Side-chain substitutions in an antibody Fv designed against a HicB-like antitoxin

Target sequence: MGKVQFALSVIVIKEGDSFIAYSPALDLSTAGETYAEAKKRFEEAVGIFFEEISQKNTVDKALTELGWQKQNNEYLPPMVVGSQTENFSVPRFVN

Starting Fv: VH: QVQLVQSGAEVKKPGSSVKVSCKASGGSSRGITIHWVRQAPGQGLEWIGRIKIDLGITNYNQKFKGRATITADKSTSTAYMELSSLRSEDTAVYYCARPEFGFPGLLAYWGQGTLVTVSS VL: QIQLTQSPSSLSASVGDRVTITCSASSSVKYIYWYQQKPGKAPKAWIYYTDNLASGVPSRFSGSGSGTDYTLTISSLQPEDFATYYCQQYSNRLLTFGGGTKVEIK

Predicted structure:
């Protein structure tokens, strides 16, 4: 069998001394001490995620529950379609 | 293999707060999600909220917004649930639960439960 | 948020009986999960994605339904099946339980 290819939006956040990779489409996160480590572990986790649901024959159900759309016998993930920095004015905060 | 170990039982007065801990161990190190569920004596299960430990992202049952605060310490894989302004109706066993990897809606692993008693 | 209403809240049945429990959602959901709970114990995952049996669950259990109406059926009730059963839904990272159905020995 050939491999199926798809694209996922991945957000990488630096928090303190660690990096966290997150996919909204899978609600899946991984962490690493470097950007490269977090991304590598994320790619491995995606592979394992799909291996698990394939072995259990729950691919259709799992992706449907996560909001993926089935189109022409292919699944399309939810995608991040925008990211921007916006300015807001709020009441003064008190600590 | 997967273990969720909760803090011990607590007795609280009305108007106070309680903070229950849940330490996750074993199983996958891939991003941990912890759910909090309570059960009052003789009553059903009630979902409080969830947290993704790595990100600190939370989602709450609307009923508990303003009173429940779910936090985590990712260095120890520990989640916390704090409930404020306690009333006698908050007397319950509080569970943490963790989904099966690949099955985000399936609460496969449960802590032992923490009894919180609210009495005058 | 989505409400789940289970019916009946309790029932009494004999060993060998066919038992059906219903779970109705306030708005359409994609899948229902079922949990079995015995007194003094945490719930156990029983049925996932509406009709898949969790590991170790006997084949006398089945789930069905779609949209707003879901059922759990026990084809021939056994002594170990006396417990409380909860339905659950998960959508948009939010989770809701039904009120539970207690199955008691007659």
């Amino acid at each position: 069998m050939g491999k199926v290819q798809f694209a996922l939006s991945v957000i990488v956040i630096k928090e303190g001394d660690s990096f966290i990779a997150y996919s909204p489409a899978l609600d899946l996160s991984t962490a690493g001490e470097t950007y490269a480590e977090a991304k590598k572990r994320f790619e491995e986790a995606v592979g394992i995620f799909f291996e698990e649901i394939s072995q259990k024959n729950t691919v259709d159900k799992a992706l449907t529950e996560l909001g993926w759309q089935k189109q022409n016998n292919e699944y399309l993930p939810p995608m991040v379609v925008g990211s921007q920095t916006e300015n807001f004015s709020v009441p003064r905060f008190v600590n | 293999q997967v273990q969720l170990v909760q803090s011990g039982a607590e007795v609280k007065k009305p108007g106070s707060s309680v903070k229950v801990s849940c330490k996750a161990s074993g199983g996958s190190s891939r991003g941990i999600t912890i759910h909090w569920v309570r059960q009052a004596p003789g009553q059903g299960l009630e979902w409080i909220g969830r947290i993704k430990i790595d990100l600190g992202i939370t989602n709450y049952n609307q009923k508990f917004k303003g009173r429940a605060t779910i936090t985590a310490d990712k260095s120890t894989s520990t989640a916390y649930m704090e409930l404020s302004s306690l009333r006698s109706e908050d007397t319950a066993v509080y569970y943490c639960a963790r989904p099966e990897f690949g099955f985000p809606g399936l609460l496969a692993y449960w802590g032992q439960g923490t009894l919180v008693t609210v009495s005058s | 948020q989505i409400q789940l209403t289970q019916s009946p809240s309790s029932l009494s049945a004999s060993v060998g009986d066919r038992v059906t429990i219903t779970c109705s959602a306030s708005s359409s959901v994609k899948y229902i999960y079922w949990y079995q709970q015995k007194p003094g114990k945490a719930p156990k995952a029983w049925i996932y994605y509406t009709d898949n049996l969790a590991s170790g669950v006997p084949s006398r259990f089945s789930g069905s339904g779609s949209g707003t109406d879901y059922t759990l059926t026990i084809s021939s009730l056994q002594p170990e099946d006396f417990a409380t059963y909860y339905c659950q839904q998960y959508s948009n990272r939010l989770l809701t339980f039904g009120g539970g159905t207690k199955v008691e020995i007659k």

The target is a HicB-like antitoxin domain-containing protein from the Microgenomates group. Residues are numbered sequentially along each chain, and the binder's are marked heavy or light. All structures and binding outcomes described here come from computation, and none has been measured.

The site has a strand region and a helical region. On the strands, target Ile20 and Tyr22 offer a nonpolar surface to heavy Leu55, target Ser29 forms a backbone hydrogen bond with heavy Gly31, and target Asp27 forms salt bridges with heavy Arg50 and light Arg93. Heavy Phe101 spans the two regions, lying against target Leu28, Ile48 and Phe49. Further along the helices, the light chain covers target Thr58, Lys61, Thr64 and Glu65. Each mutant is built on the running best, initially the starting Fv, and compared with it.

1. Heavy L55Q is a far poorer predicted binder than the starting Fv. The leucine, in CDR-H2, rests on target Ile20 and Tyr22, whereas the glutamine cannot be placed reliably. Its contacts are therefore unknown, but a polar amide is plausibly a bad match for this nonpolar surface.

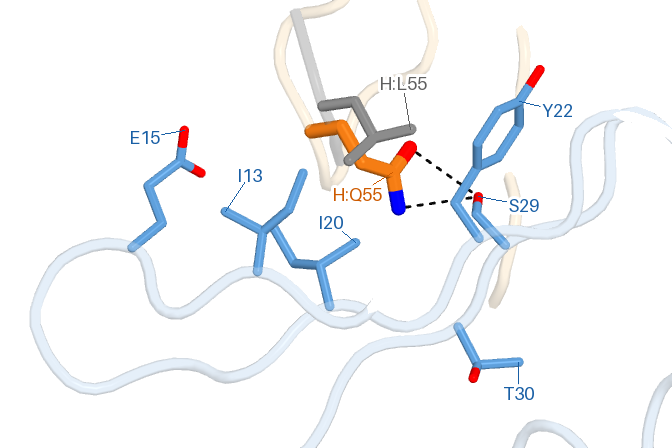
Heavy L55Q, with the old side chain in gray, the new one in orange, and target residues including Ile13, Ile20 and Tyr22 in blue. The close-ups each come from a single predicted structure, whose polar contacts are dashed; only those that persist from model to model count as bonds in the text.

2. Light N52D, in CDR-L2, scores about level with the starting Fv and is not kept. The asparagine's hydrogen bond to target Lys61 becomes a salt bridge, while light Tyr49 loses contact with target Ala62. Light Asp51 already pairs with that lysine, which may leave little for a second carboxylate to add.

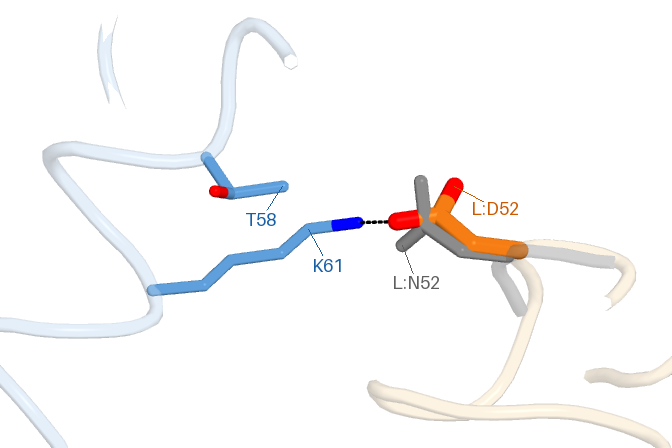
Light N52D beside target Thr58 and Lys61.

3. Heavy L55I is predicted to be helpful, and this mutant becomes the running best. Isoleucine keeps the leucine's contacts with target Ile20 and Tyr22 and also reaches target Ile13. Since the two side chains are isomers, the gain probably reflects shape, with branching nearer the backbone fitting this hydrophobic patch more fully.

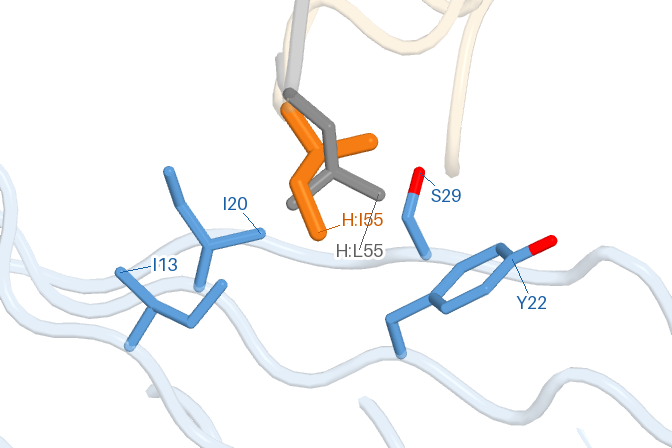
Heavy L55I with target Ile13, Ile20, Tyr22 and Ser29.

4. Heavy R30Y/G102S scores above the running best, and both substitutions are carried forward. In CDR-H1, the arginine lies against target Ala45 and Ile48, while the tyrosine only grazes these residues and target Ser29 and Thr30. In CDR-H3, a glycine that hardly reaches target Phe49 and Ile53 gives way to a serine that sits against target Glu52 and hydrogen-bonds to it. Elsewhere, light Tyr31 and Tyr49 lose contact with target Glu65 and Ala62, respectively. The new hydrogen bond is an appealing explanation, but the gain cannot be assigned to either substitution alone.

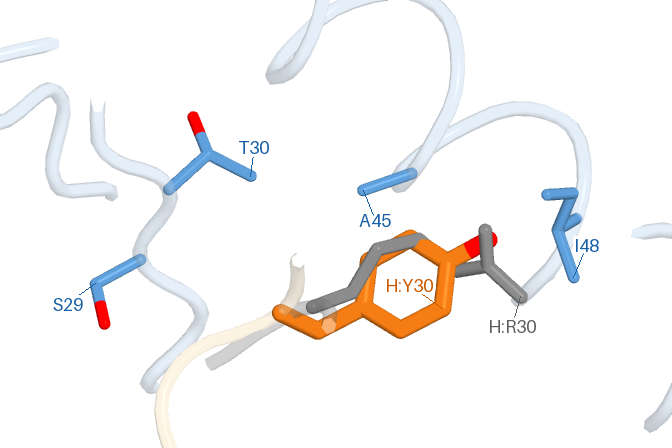
Heavy R30Y near target Ser29, Thr30, Ala45 and Ile48.

5. Heavy F103I gives a better predicted binder and joins the running best. Both side chains at this CDR-H3 position lean on target Lys56, so the direct contact does not explain the result. Heavy Tyr30 gains contact with target Arg41, and light Tyr31 regains target Glu65. Conversely, heavy Pro104 leaves target Leu66, light Tyr90 leaves target Glu65, and heavy Glu100 approaches the like-charged target Glu52. The smaller side chain may let the Fv settle more favorably overall.

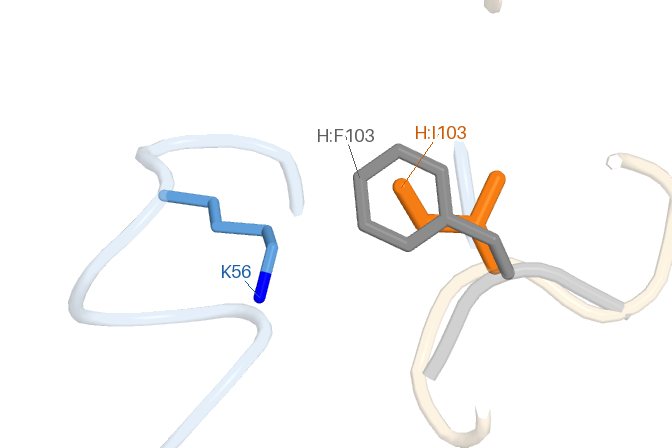
Heavy F103I next to target Lys56.

6. Light N52D, now made on the updated running best, again makes little predicted difference and is set aside. As before, a salt bridge replaces the hydrogen bond to target Lys61. The agreement between the two backgrounds suggests that a neutral hydrogen-bonding partner is sufficient here.

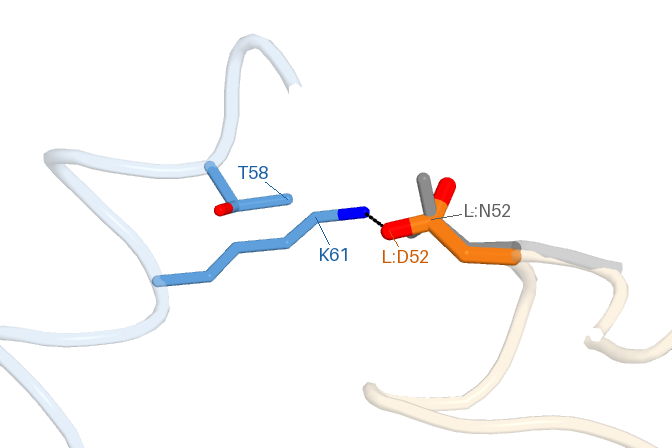
Light N52D with target Thr58 and Lys61.

7. Heavy I55T/light N52Y is predicted to be harmful, and the running best stands. Threonine retains target Tyr22 but gives up the isoleucine's contacts with target Ile13 and Ile20. The new tyrosine trades the hydrogen bond to target Lys61 for one to the backbone of target Asn57, and lies along target Thr58 and Lys61. Among other shifts, target Lys56 loses heavy Ile103 and forms a salt bridge with heavy Glu100. Reduced coverage of the hydrophobic patch is a likely cost, although the two substitutions are not separated.

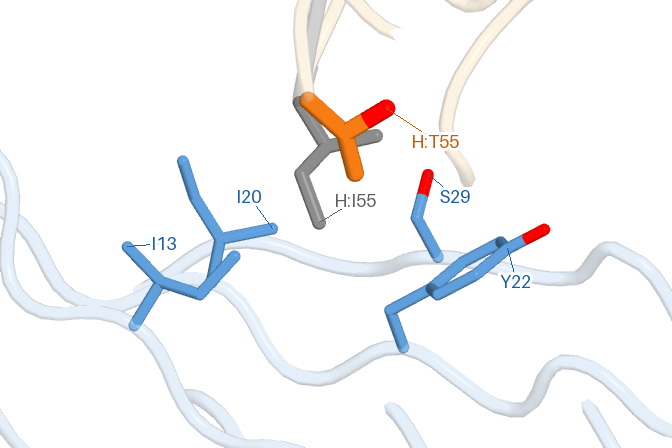
Heavy I55T with target Ile13, Ile20, Tyr22 and Ser29.

8. Light Y33K, in CDR-L1, is predicted to be harmless, but brings no gain and is not adopted. The tyrosine rests against target Glu65 and hydrogen-bonds to it, whereas the lysine forms a salt bridge. Light Tyr49 also comes to touch that glutamate, and heavy Pro104 regains target Leu66. Either way of engaging the carboxylate appears to serve.

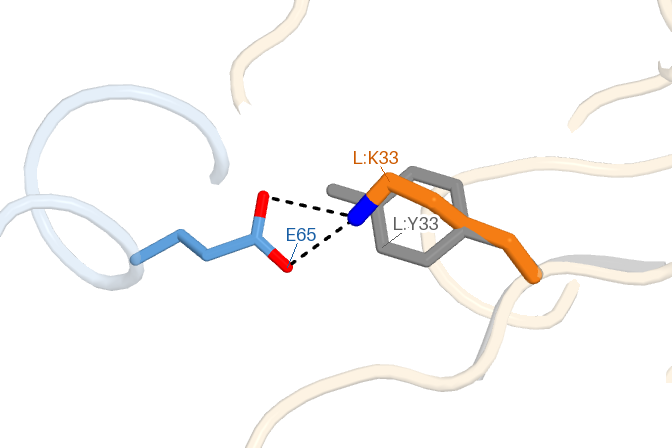
Light Y33K beside target Glu65.

9. Heavy R50K/light D51I scores below the running best and is dropped. In CDR-H2, lysine preserves the arginine's salt bridge with target Asp27. In CDR-L2, the aspartate's salt bridge with target Lys61 is lost, and isoleucine makes only glancing contact in its place. The missing charge pair is the more evident explanation, though a cost from the heavy substitution cannot be excluded.

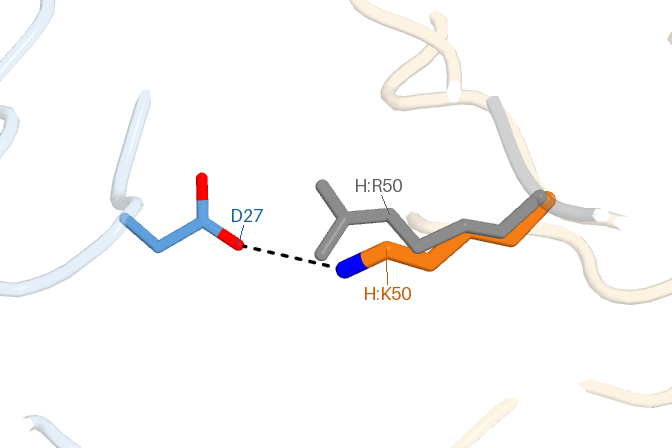
Heavy R50K beside target Asp27.

10. With heavy S102M, the Fv is a poorer predicted binder, so the serine stays. In the running best, its hydroxyl hydrogen-bonds to target Glu52 and Lys56. Methionine still touches the glutamate but makes neither bond, and heavy Tyr30 loses target Thr30 and Arg41. A long nonpolar side chain seems ill suited to these charged neighbors.

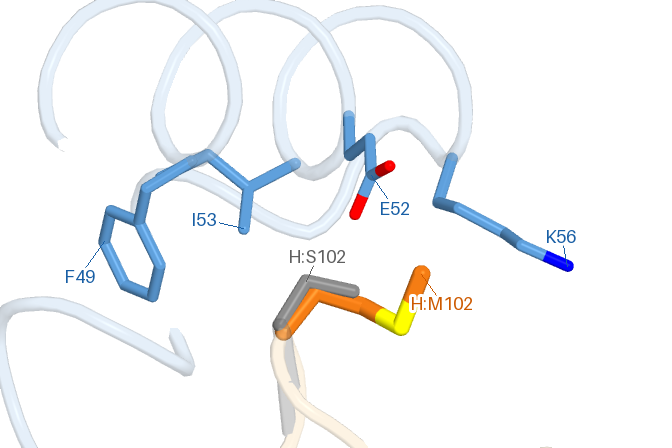
Heavy S102M among target Phe49, Glu52, Ile53 and Lys56.

11. Heavy E100D leaves the prediction essentially unchanged and is not retained. Shortening this CDR-H3 side chain still leaves a negative charge close to target Glu52, so any repulsion presumably persists. Heavy Tyr30 loses target Arg41, and heavy Ser102 loses its hydrogen bond to target Glu52, which suggests that neither contact is decisive alone.

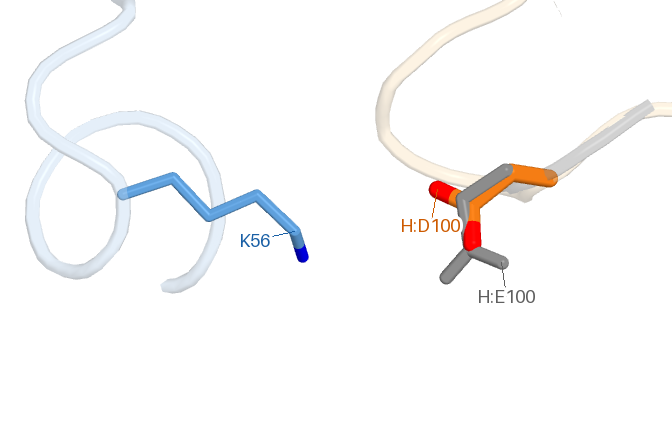
Heavy E100D near target Lys56.

12. Heavy S102L scores far below the running best and is discarded. Leucine touches more of the helix than serine does, meeting target Phe49, Glu52, Ile53 and Lys56, but it forfeits the hydrogen bonds. Among the accompanying shifts, neighboring heavy Phe101 loses contact with target Ile48. Taken with the methionine result, this suggests that nonpolar bulk here crowds the loop and covers charged groups without offering them a partner.

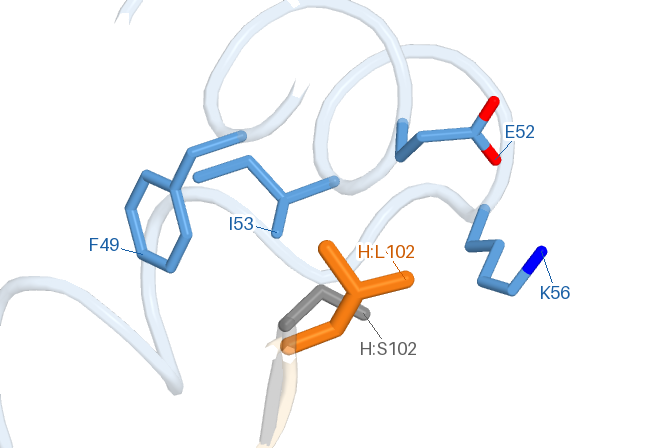
Heavy S102L among target Phe49, Glu52, Ile53 and Lys56.

13. Light R93K, in CDR-L3, is predicted to be harmless, with no advantage that would displace the running best. Arginine forms a salt bridge with target Asp27 and hydrogen-bonds to target Tyr22 and the backbone of target Pro24, while lysine merely rests against the aspartate. The contacts do not explain why these losses are tolerated.

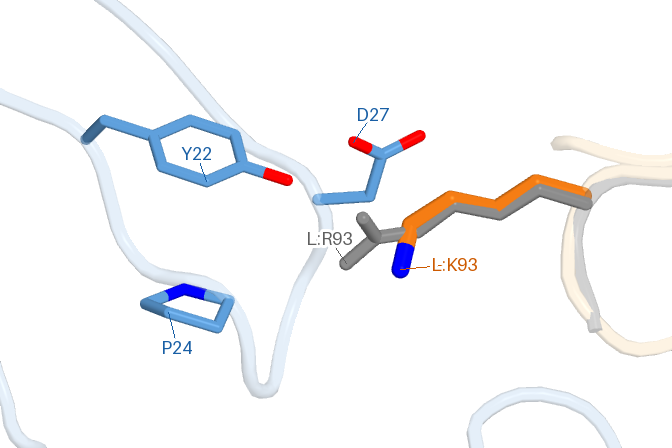
Light R93K with target Tyr22, Pro24 and Asp27.

14. Heavy I55K/light Y33K is a poorer predicted binder, and neither substitution is kept. Light Lys33 again replaces the tyrosine's contacts with a salt bridge to target Glu65. Because that change alone is neutral in mutant 8, the loss points to heavy Lys55. This lysine touches target Ile13, Ile20 and Tyr22, just as isoleucine does, so the likely penalty lies in bringing a charge onto a hydrophobic patch.

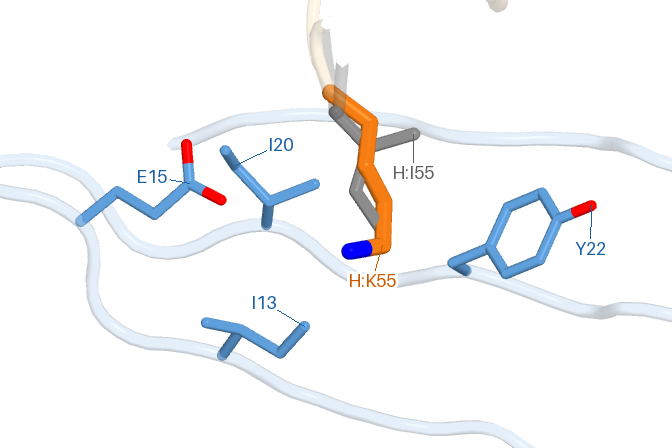
Heavy I55K with target Ile13, Glu15, Ile20 and Tyr22.

15. Light Y49F scores on a par with the running best and is not taken up. The CDR-L2 ring keeps its contacts with target Thr58, Lys61 and Ala62 and adds target Glu65, while heavy Pro104 regains target Leu66. The tyrosine hydroxyl therefore appears dispensable.

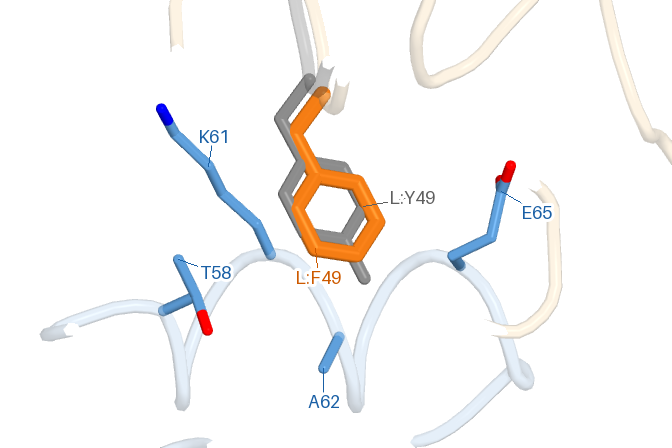
Light Y49F against target Thr58, Lys61, Ala62 and Glu65.

The best design overall is mutant 5, which carries heavy R30Y/L55I/G102S/F103I and the original light chain. It is a far better predicted binder than the starting Fv, and its interface is modelled with confidence. In this complex heavy Tyr30 lies against target Thr30, Arg41, Ala45 and Ile48 and hydrogen-bonds to target Glu44.

Final Fv: VH: QVQLVQSGAEVKKPGSSVKVSCKASGGSSYGITIHWVRQAPGQGLEWIGRIKIDIGITNYNQKFKGRATITADKSTSTAYMELSSLRSEDTAVYYCARPEFSIPGLLAYWGQGTLVTVSS VL: QIQLTQSPSSLSASVGDRVTITCSASSSVKYIYWYQQKPGKAPKAWIYYTDNLASGVPSRFSGSGSGTDYTLTISSLQPEDFATYYCQQYSNRLLTFGGGTKVEIK

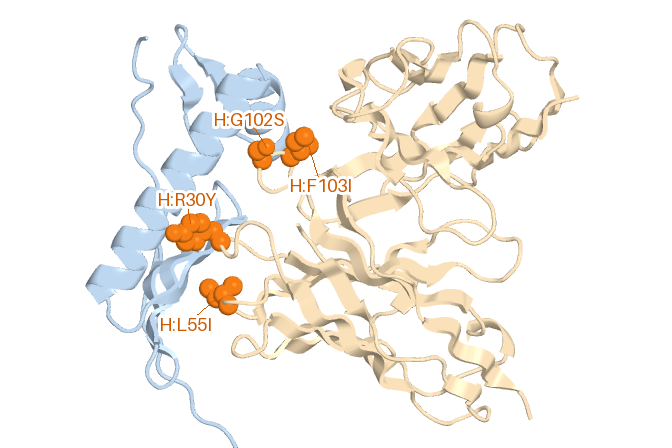
The whole final complex, with the target in pale blue, the binder in pale orange, and side chains that differ from the start as orange spheres.

Against this target, the predictions favor a branched hydrophobic residue at heavy position 55, with isoleucine best covering target Ile13, Ile20 and Tyr22. On the helices they favor isoleucine over phenylalanine at heavy 103, and a small polar serine at heavy 102, whose gain is seen together with tyrosine at heavy 30. Heavy Phe101 and the backbone pairing of heavy Gly31 belong to both the starting and final interfaces, though neither position is varied. The salt bridges from heavy Arg50 to target Asp27 and from light Asp51 to target Lys61 seem worth preserving. Light positions 33, 49, 52 and 93 and heavy 100 accept the single substitutions tried without predicted gain. What the predictions disfavor is a polar or charged side chain at heavy 55 and a bulky nonpolar one at heavy 102, even when it touches more of the target.